Engineer: The target is an acylphosphatase from Bacillales: MEKNEVAHVIVSGRVQGVGFRYHTQFLANQLHIRGWVRNNDDGSVEVMAEGEQKAMEKFIAGLKKGPSRFAKVTDVYIEYLPNQEHFKDFRVLY

The starting binder is an antibody Fv: VH: QVQLVQSGAEVKKPGASVKVSCKASGYTFTNYYMNWVRQAPGQGLEWMGEINFNNDYKYYDEKFQGRVTMTRDTSISTAYMELSRLRSDDTAVYYCARYVNLFEEDEFYWGQGTTVTVSS VL: DIQMTQSPSFLSASVGDRVTITCRASQSIFELLAWYQQKPEKAPKRLIYKASFLESGVPSRFSGSGSGTEFTLTISSLQPEDFATYYCQQDLYGPETFGQGTKLEIK

Here is the predicted structure of the unmutated complex.
Amino acid sequence: MEKNEVAHVIVSGRVQGVGFRYHTQFLANQLHIRGWVRNNDDGSVEVMAEGEQKAMEKFIAGLKKGPSRFAKVTDVYIEYLPNQEHFKDFRVLY
Amino acid sequence: QVQLVQSGAEVKKPGASVKVSCKASGYTFTNYYMNWVRQAPGQGLEWMGEINFNNDYKYYDEKFQGRVTMTRDTSISTAYMELSRLRSDDTAVYYCARYVNLFEEDEFYWGQGTTVTVSS
Amino acid sequence: DIQMTQSPSFLSASVGDRVTITCRASQSIFELLAWYQQKPEKAPKRLIYKASFLESGVPSRFSGSGSGTEFTLTISSLQPEDFATYYCQQDLYGPETFGQGTKLEIK
């Protein structure tokens, strides 16, 4: 059985109102990462991601880079979770 | 405007296979999932599985694992669902369904349904 | 798998009544719940997505609310054409799951 990784990611910085959620969804779809992204009340962007290890590495690198010069990622917290979630696709939440 | 048109009704005997097609017409986006859902007479809706139309990723409900095969031909915008080793309790209407979740907007489309009758 | 439990299974009401159907998920699905209407011998029609967003062309008497594990569909003034079976659906997790359905009969 091929094992997917599951990561809970918090992205901090100037990351809301700059297209970050749409960048994240686009990147996830390209890399076949499933999960979701939302804006937290504290100004951070929260991501749950599920996919193959190599795809996850590229996905997280893309999150650290951000969508454009108008976004500024200052910190990325990552926690890998032990269980598969079986997300259907990659969603943008409110 | 997207429309999903499915193949016609089928009558099969137990042990046979059926392959239902679902053609998307109108404008379609390339990175979406096609879902297959069935409904036995007088019963509720039962999700069977999905296939990503862009990258061929598939996920089947455990109940159908080993009997269902989902495929797609992107050149003609058509998805297929094949169910093998048919039993009488596979008699149902089979639907393809597609929705798109982009930029906080959803698009939703269902096919008209394909009746498959399995009888001895 | 996520179990979706609807209540009630059957509902009988008069034209003009306010009716409420509930749906409970066995674990949080955030706001990722859809409501469908199905009339006999027709494909299901989505009424509401993301718990509270009304699909284009759906009458404003339909509304949805809820998040996490508990959700409601409300019809504020029941019309004769609202006779149908209603399903909730989660599509965040595979396998997608539907509630068992609520058959709404008009008195």

Where do they meet?

Analyst: The site spans the target's helical Tyr22 and Gln25, strand residues Trp36, Arg91 and Leu93, and loops carrying His32, Arg34 and Glu85 through Lys88. H: and L: mark the binder's heavy and light chains, each numbered sequentially, and target residues have no prefix. All structures and outcomes here are computed predictions, not measurements.

Engineer: If H:Y33S goes into CDR-H1, is the complex more or less stable?

Analyst: Much less stable, the prediction says. H:Tyr33 rests against Asp89, and with serine no reliable pose emerges. The starting design may depend on that ring's packing.

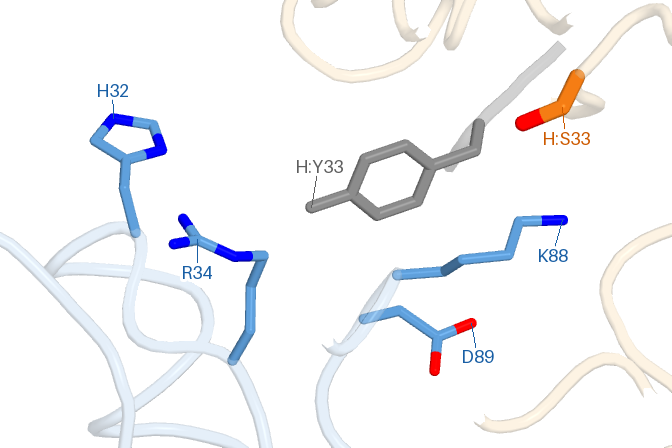
H:Y33S near His32, Arg34, Lys88 and Asp89, with the old side chain gray, the new one orange and target residues blue. In every panel, a dashed line is a polar contact in that particular model; the text goes by what most predictions agree on, which may be fewer bonds.

Engineer: Is a design with H:E104S, L:F30V and L:L92W worth synthesizing for tighter binding?

Analyst: No, it is predicted to bind far worse. Originally H:Glu104 grazes Tyr94, L:Phe30 lies against Trp36 and Leu93, and L:Leu92 meets Phe87. The variant cannot be placed confidently, and no single mutation can be blamed.

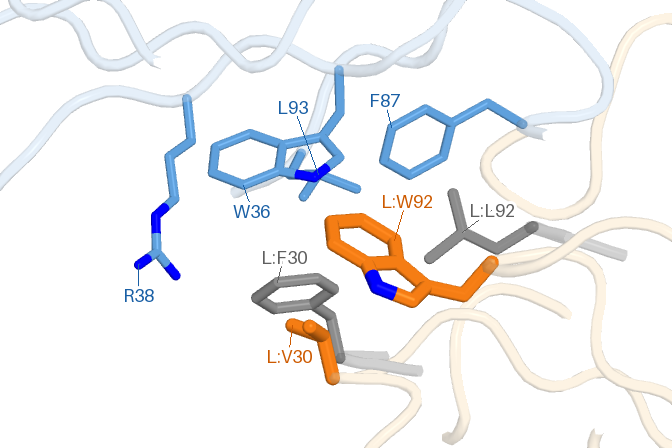
L:L92W and L:F30V overlaid on the earlier pose, with Trp36, Arg38, Phe87 and Leu93.

Engineer: Is binding lower or higher after H:L102Q, L:K50V and L:Y93R?

Analyst: Predicted binding is far lower. H:Leu102 and L:Lys50 hardly reach the target, whereas L:Tyr93 packs against Glu85 and Phe87. Losing that ring might matter, but the new contacts are uncertain and the mutations come together.

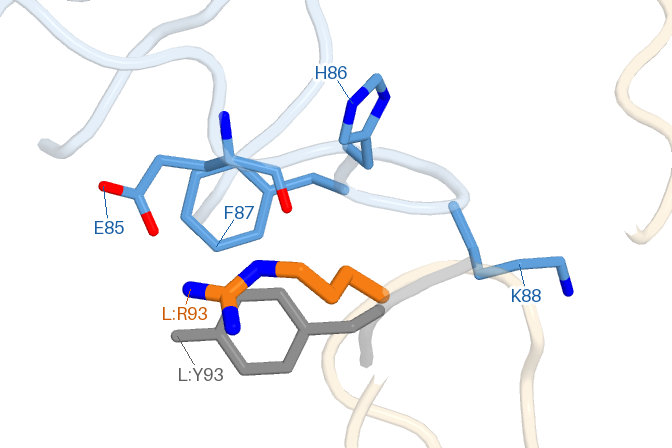
L:Y93R overlaid on the earlier pose, with Glu85, His86, Phe87 and Lys88.

Engineer: Is it true that H:N55S leaves binding unaffected?

Analyst: No, binding is expected to drop sharply. In CDR-H2, H:Asn55 both touches His32 and hydrogen-bonds to it. Serine gives no dependable pose, perhaps because its hydroxyl cannot reach as far as the amide.

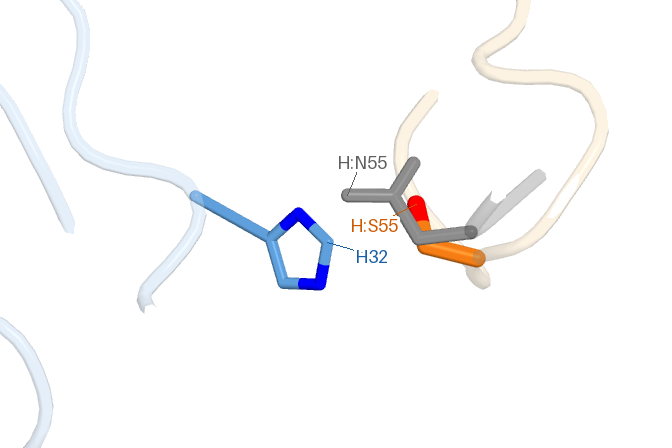
H:N55S beside His32.

Engineer: Do H:Y33E, H:N101W and L:K50Y make the complex more or less stable?

Analyst: Far less stable, as modelled. H:Tyr33 contacts Asp89, H:Asn101 lies against Arg91 with a backbone hydrogen bond to Gln25, and L:Lys50 skims Val92 and Tyr94. The new arrangement is unresolved, though glutamate might repel Asp89 and tryptophan might crowd its neighbours.

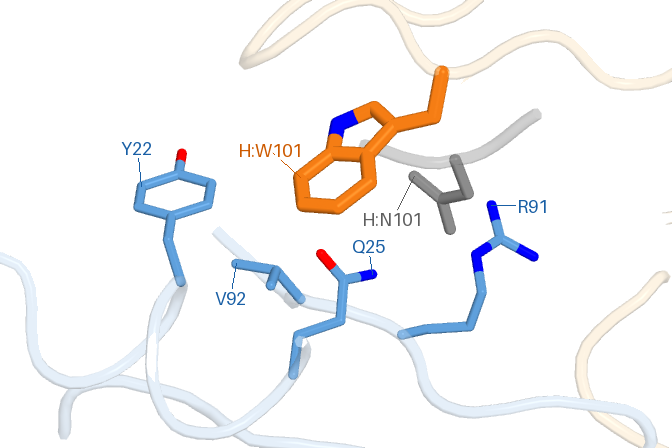
H:N101W among Tyr22, Gln25, Arg91 and Val92.

Engineer: Is H:N55Q worth making if I want tighter binding?

Analyst: No, its predicted binding is much weaker. Glutamine keeps the amide that H:Asn55 offers His32, yet yields no convincing complex. Since both shorter and longer polar side chains fare badly, the contact probably depends on exact reach.

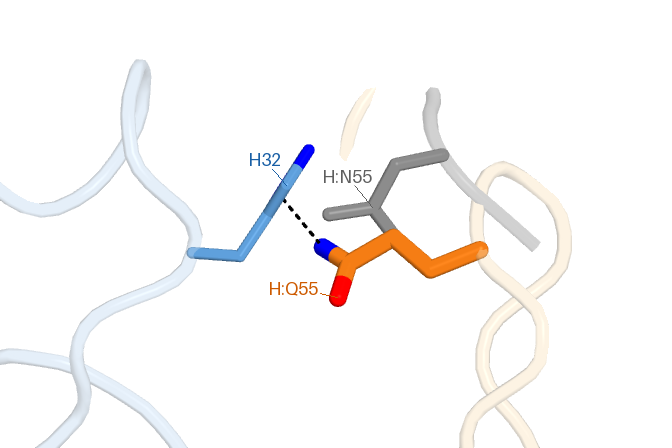
H:N55Q beside His32.

Engineer: Does L:L92F lower or raise binding?

Analyst: It lowers computed binding greatly. In CDR-L3, L:Leu92 nestles against Phe87 while its backbone hydrogen-bonds to that of Lys88. Phenylalanine's placement is uncertain, but a rigid, larger ring may disturb that pairing.

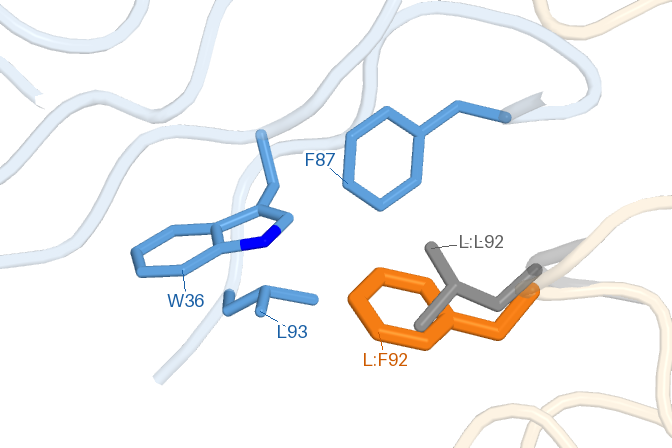
L:L92F with Trp36, Phe87 and Leu93.

Engineer: Would L:L92V leave binding as it is?

Analyst: No, a large drop is predicted, again without a trustworthy pose. Valine is shorter and branches next to the backbone, so it may miss Phe87. Leucine's shape seems to matter beyond its hydrophobicity.

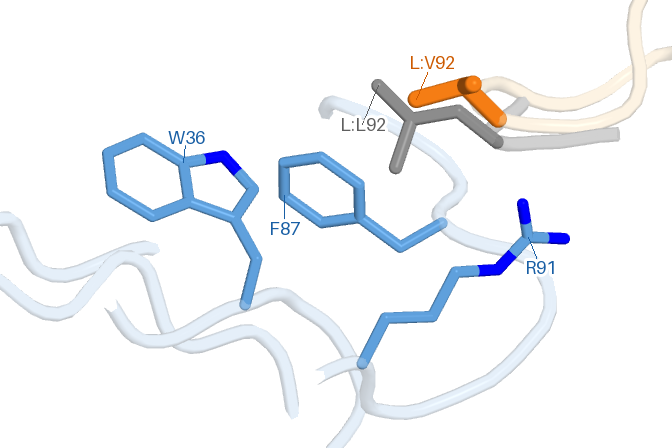
L:L92V with Trp36, Phe87 and Arg91.

Engineer: With H:Y33W, H:Y57T and L:E96Y, is the complex more or less stable?

Analyst: It is predicted to be much less stable. H:Tyr33 contacts Asp89, H:Tyr57 covers His32 and Arg34, and L:Glu96 forms a salt bridge with Lys88. The replacements have no clear placement. Losing the charge pair is one plausible cause among several.

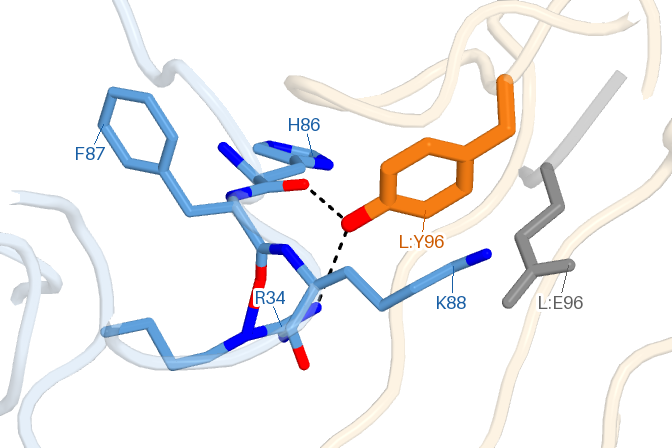
L:E96Y with Arg34, His86, Phe87 and Lys88.

Engineer: Is L:F30S a design to synthesize for better affinity?

Analyst: No, expected affinity is far worse. L:Phe30, in CDR-L1, covers the hydrophobic patch of Trp36 and Leu93. Serine gives no settled pose and is probably too small and polar for that surface.

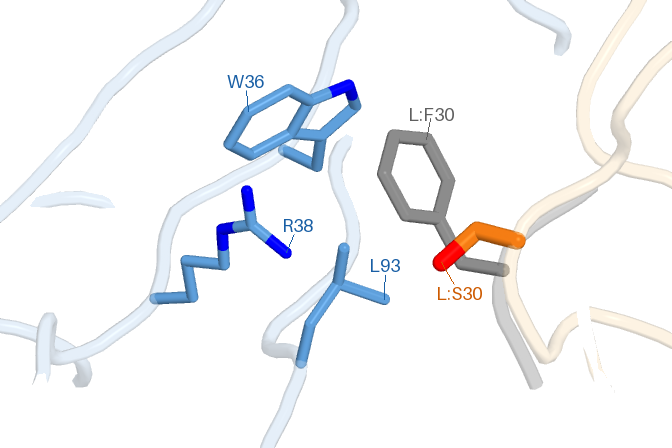
L:F30S overlaid on the earlier pose, with Trp36, Arg38 and Leu93.

Engineer: Is binding lower or higher with H:F103M, L:G94Q and L:E96Y?

Analyst: Much lower, by prediction, so the starting sequence remains the working design. H:Phe103 leans on Tyr22, and L:Gly94 pairs backbones with His86. The new contacts are unknown. This design also removes the L:Glu96 salt bridge, which is suggestive but does not isolate the cause.

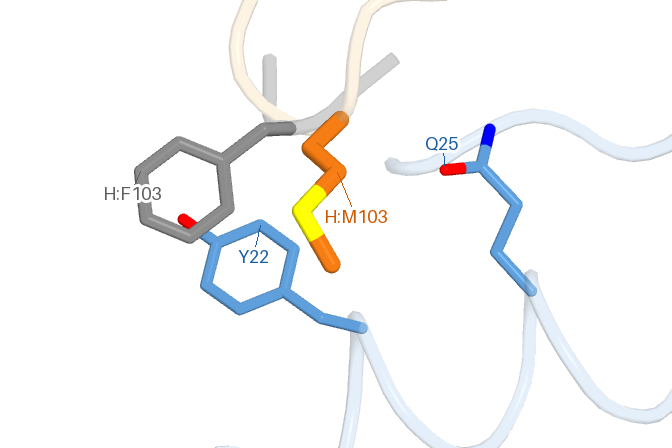
H:F103M overlaid on the earlier pose, with Tyr22 and Gln25.

Engineer: Is it true that H:F103G makes no difference to binding?

Analyst: No, predicted binding rises, and this becomes the working design. The ring's contact with Tyr22 disappears, and H:Gly103 makes a backbone hydrogen bond to Gln25. Glycine's flexibility may let CDR-H3 settle against the helix. The gain comes despite H:Glu50 now sitting near the similarly charged Asp89.

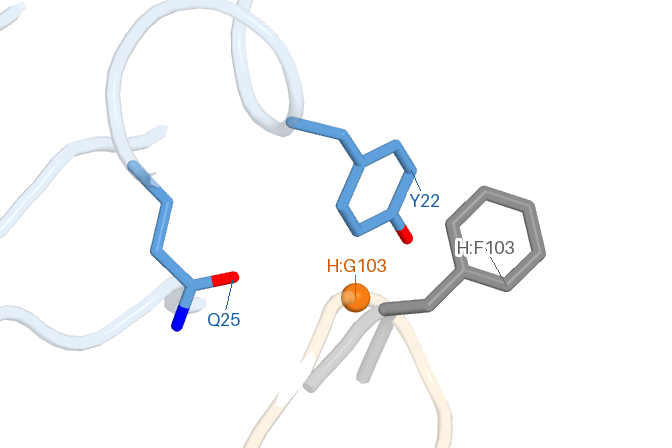
H:F103G with Tyr22 and Gln25.

Engineer: If H:Y99F is added, is the complex more or less stable?

Analyst: Far less stable in the prediction. In the working design, H:Tyr99 of CDR-H3 presses against Arg91 and hydrogen-bonds to it. Phenylalanine lacks the hydroxyl and gives no reliable pose, suggesting that a wholly nonpolar ring suits this charged spot poorly.

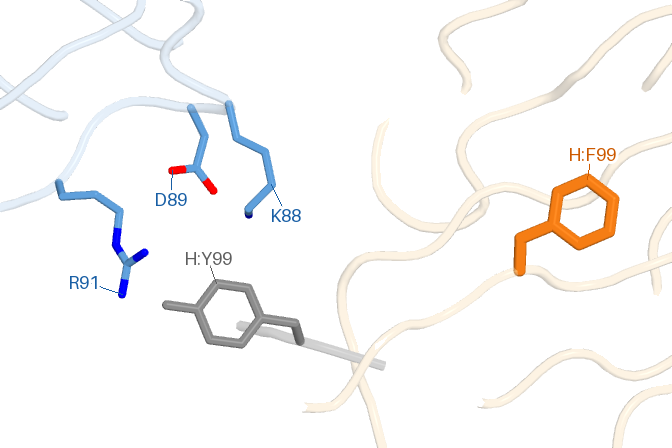
H:Y99F overlaid on the earlier pose, with Lys88, Asp89 and Arg91.

Engineer: Is L:G94L worth synthesizing for tighter binding?

Analyst: Likely yes, as predicted binding improves, and it joins the working design. Leucine keeps the backbone bond to His86 and adds packing against His86, Phe87 and Lys88, apparently filling space that glycine leaves empty. Elsewhere, Lys88 gains a hydrogen bond from H:Asn35 and contact with H:Tyr99, and H:Glu50 is no longer close to Asp89.

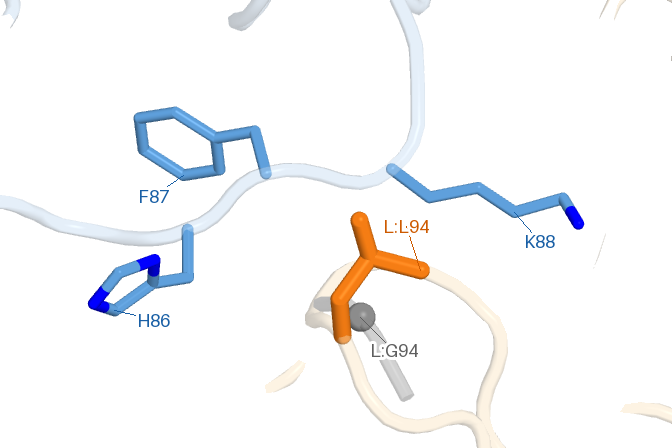
L:G94L with His86, Phe87 and Lys88.

Engineer: Is binding lower or higher after L:F30I?

Analyst: Lower, as computed. Isoleucine still touches Trp36 and Leu93, so the contacts alone do not explain the loss. Taken with the serine result, it suggests that a broad aromatic face fits this patch better.

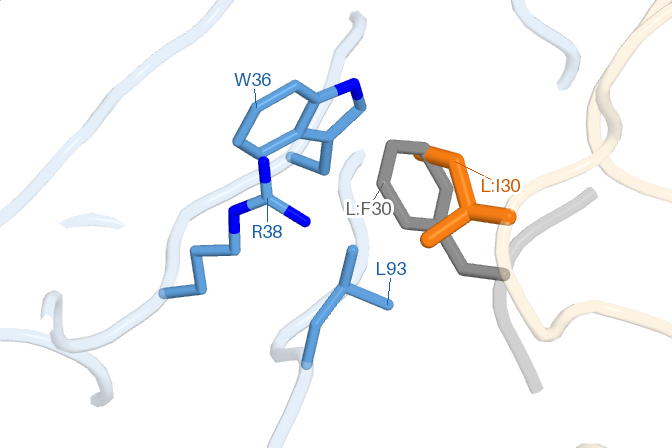
L:F30I with Trp36, Arg38 and Leu93.

Engineer: Do H:Y33S, H:Y99H and H:N101S together leave binding unaffected?

Analyst: No, binding is predicted to rise, and all three enter the working design. H:Ser33 trades packing against Asp89 for a hydrogen bond to Lys88. H:His99 only brushes Lys88 and Arg91, giving up tyrosine's packing and hydrogen bond. Where H:Asn101 hydrogen-bonds to Gln25, H:Ser101 does so through its backbone, and also packs against and hydrogen-bonds to Arg91.

H:Ser101 may thus take over the job of H:Tyr99, though no mutation can be credited separately. H:Y33S alone fares badly in the starting design, so its effect appears to depend on its surroundings.

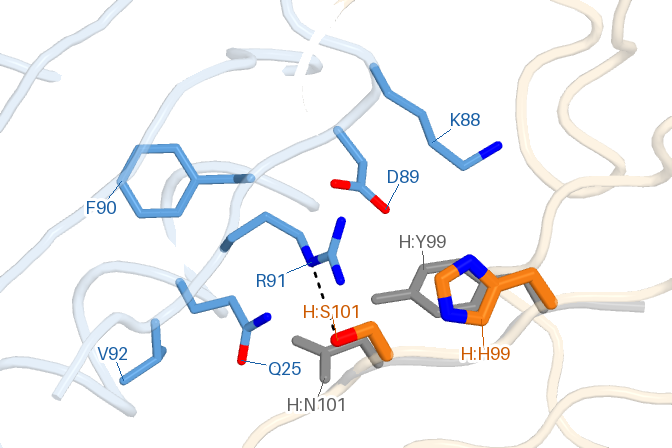
H:N101S and H:Y99H with Gln25 and the stretch from Lys88 to Val92.

Engineer: Would H:D106L, L:L92Y and L:L94T make the complex more or less stable?

Analyst: Much less stable, as modelled. H:Asp106 scarcely meets Arg91, but both leucines pack against Phe87 and pair with the target's backbone. No credible pose results. Tyrosine may misfit as phenylalanine seems to in place of L:Leu92, although the other mutations could contribute.

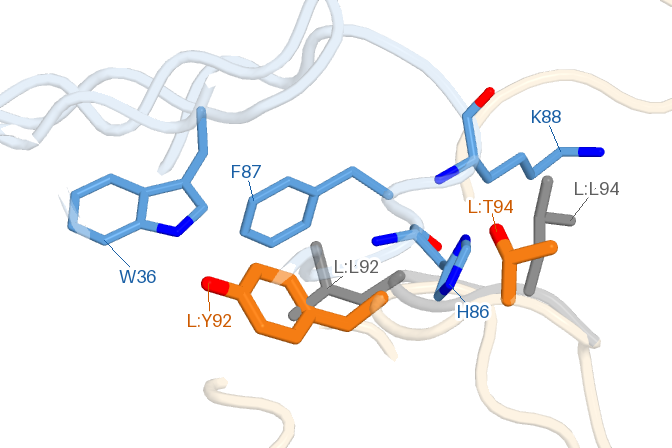
L:L92Y and L:L94T overlaid on the earlier pose, with Trp36, His86, Phe87 and Lys88.

Engineer: Is H:N31M worth making to tighten binding?

Analyst: Probably not, as predicted binding is about the same, and the working design stays. H:Asn31 grazes Asn29, while methionine packs against it. A nonpolar contact with this polar residue may simply be worth little.

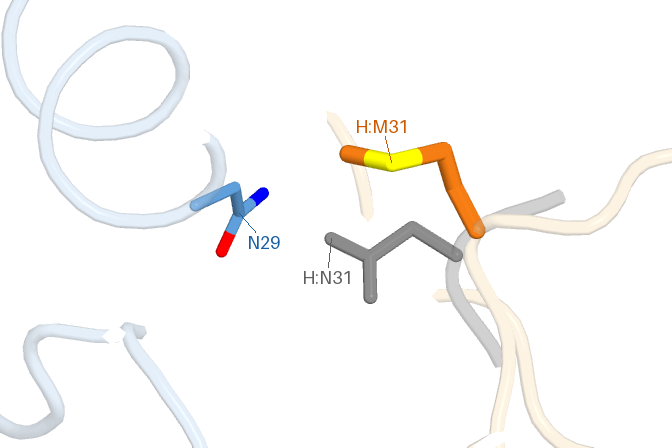
H:N31M beside Asn29.

Engineer: Which design is best overall?

Analyst: The one carrying H:Y33S, H:Y99H, H:N101S, H:F103G and L:G94L. Its modelled interface is confident, and it is predicted to bind far better than the start.

Its sequence is: VH: QVQLVQSGAEVKKPGASVKVSCKASGYTFTNYSMNWVRQAPGQGLEWMGEINFNNDYKYYDEKFQGRVTMTRDTSISTAYMELSRLRSDDTAVYYCARHVSLGEEDEFYWGQGTTVTVSS VL: DIQMTQSPSFLSASVGDRVTITCRASQSIFELLAWYQQKPEKAPKRLIYKASFLESGVPSRFSGSGSGTEFTLTISSLQPEDFATYYCQQDLYLPETFGQGTKLEIK

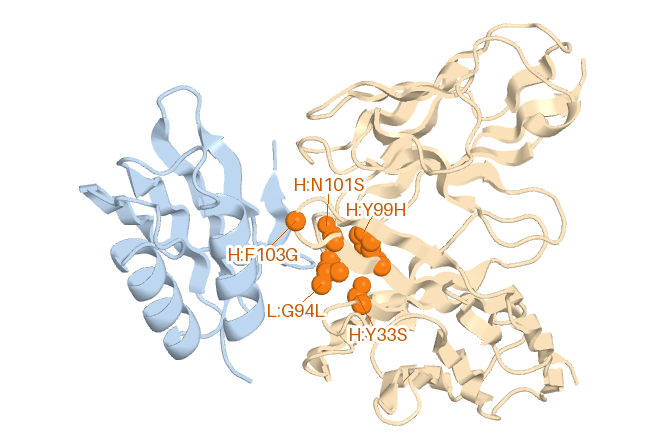
The whole final complex, with the target pale blue, the binder pale orange and side chains that differ from the start as orange spheres.

Engineer: What does this target want from a binder?

Analyst: The predictions favor acidic and small polar partners for Lys88 and Arg91. Lys88 takes salt bridges from H:Glu50 and L:Glu96 and hydrogen bonds from H:Ser33 and H:Asn35, while Arg91 pairs with L:Asp91 and H:Ser101. Beside them, L:Leu92, L:Tyr93 and L:Leu94 gather around Phe87, with the leucines' backbones bonded to the target's loop. The predictions also favor aromatic L:Phe30 over Trp36 and Leu93, the short amide of H:Asn55 at His32, and flexible H:Gly103 near Gln25.

They argue against shrinking L:Phe30, resizing H:Asn55 or L:Leu92, and making H:Y99F or H:Y33S in isolation. Replacing L:Glu96 also looks risky, though that evidence comes only from combined mutations.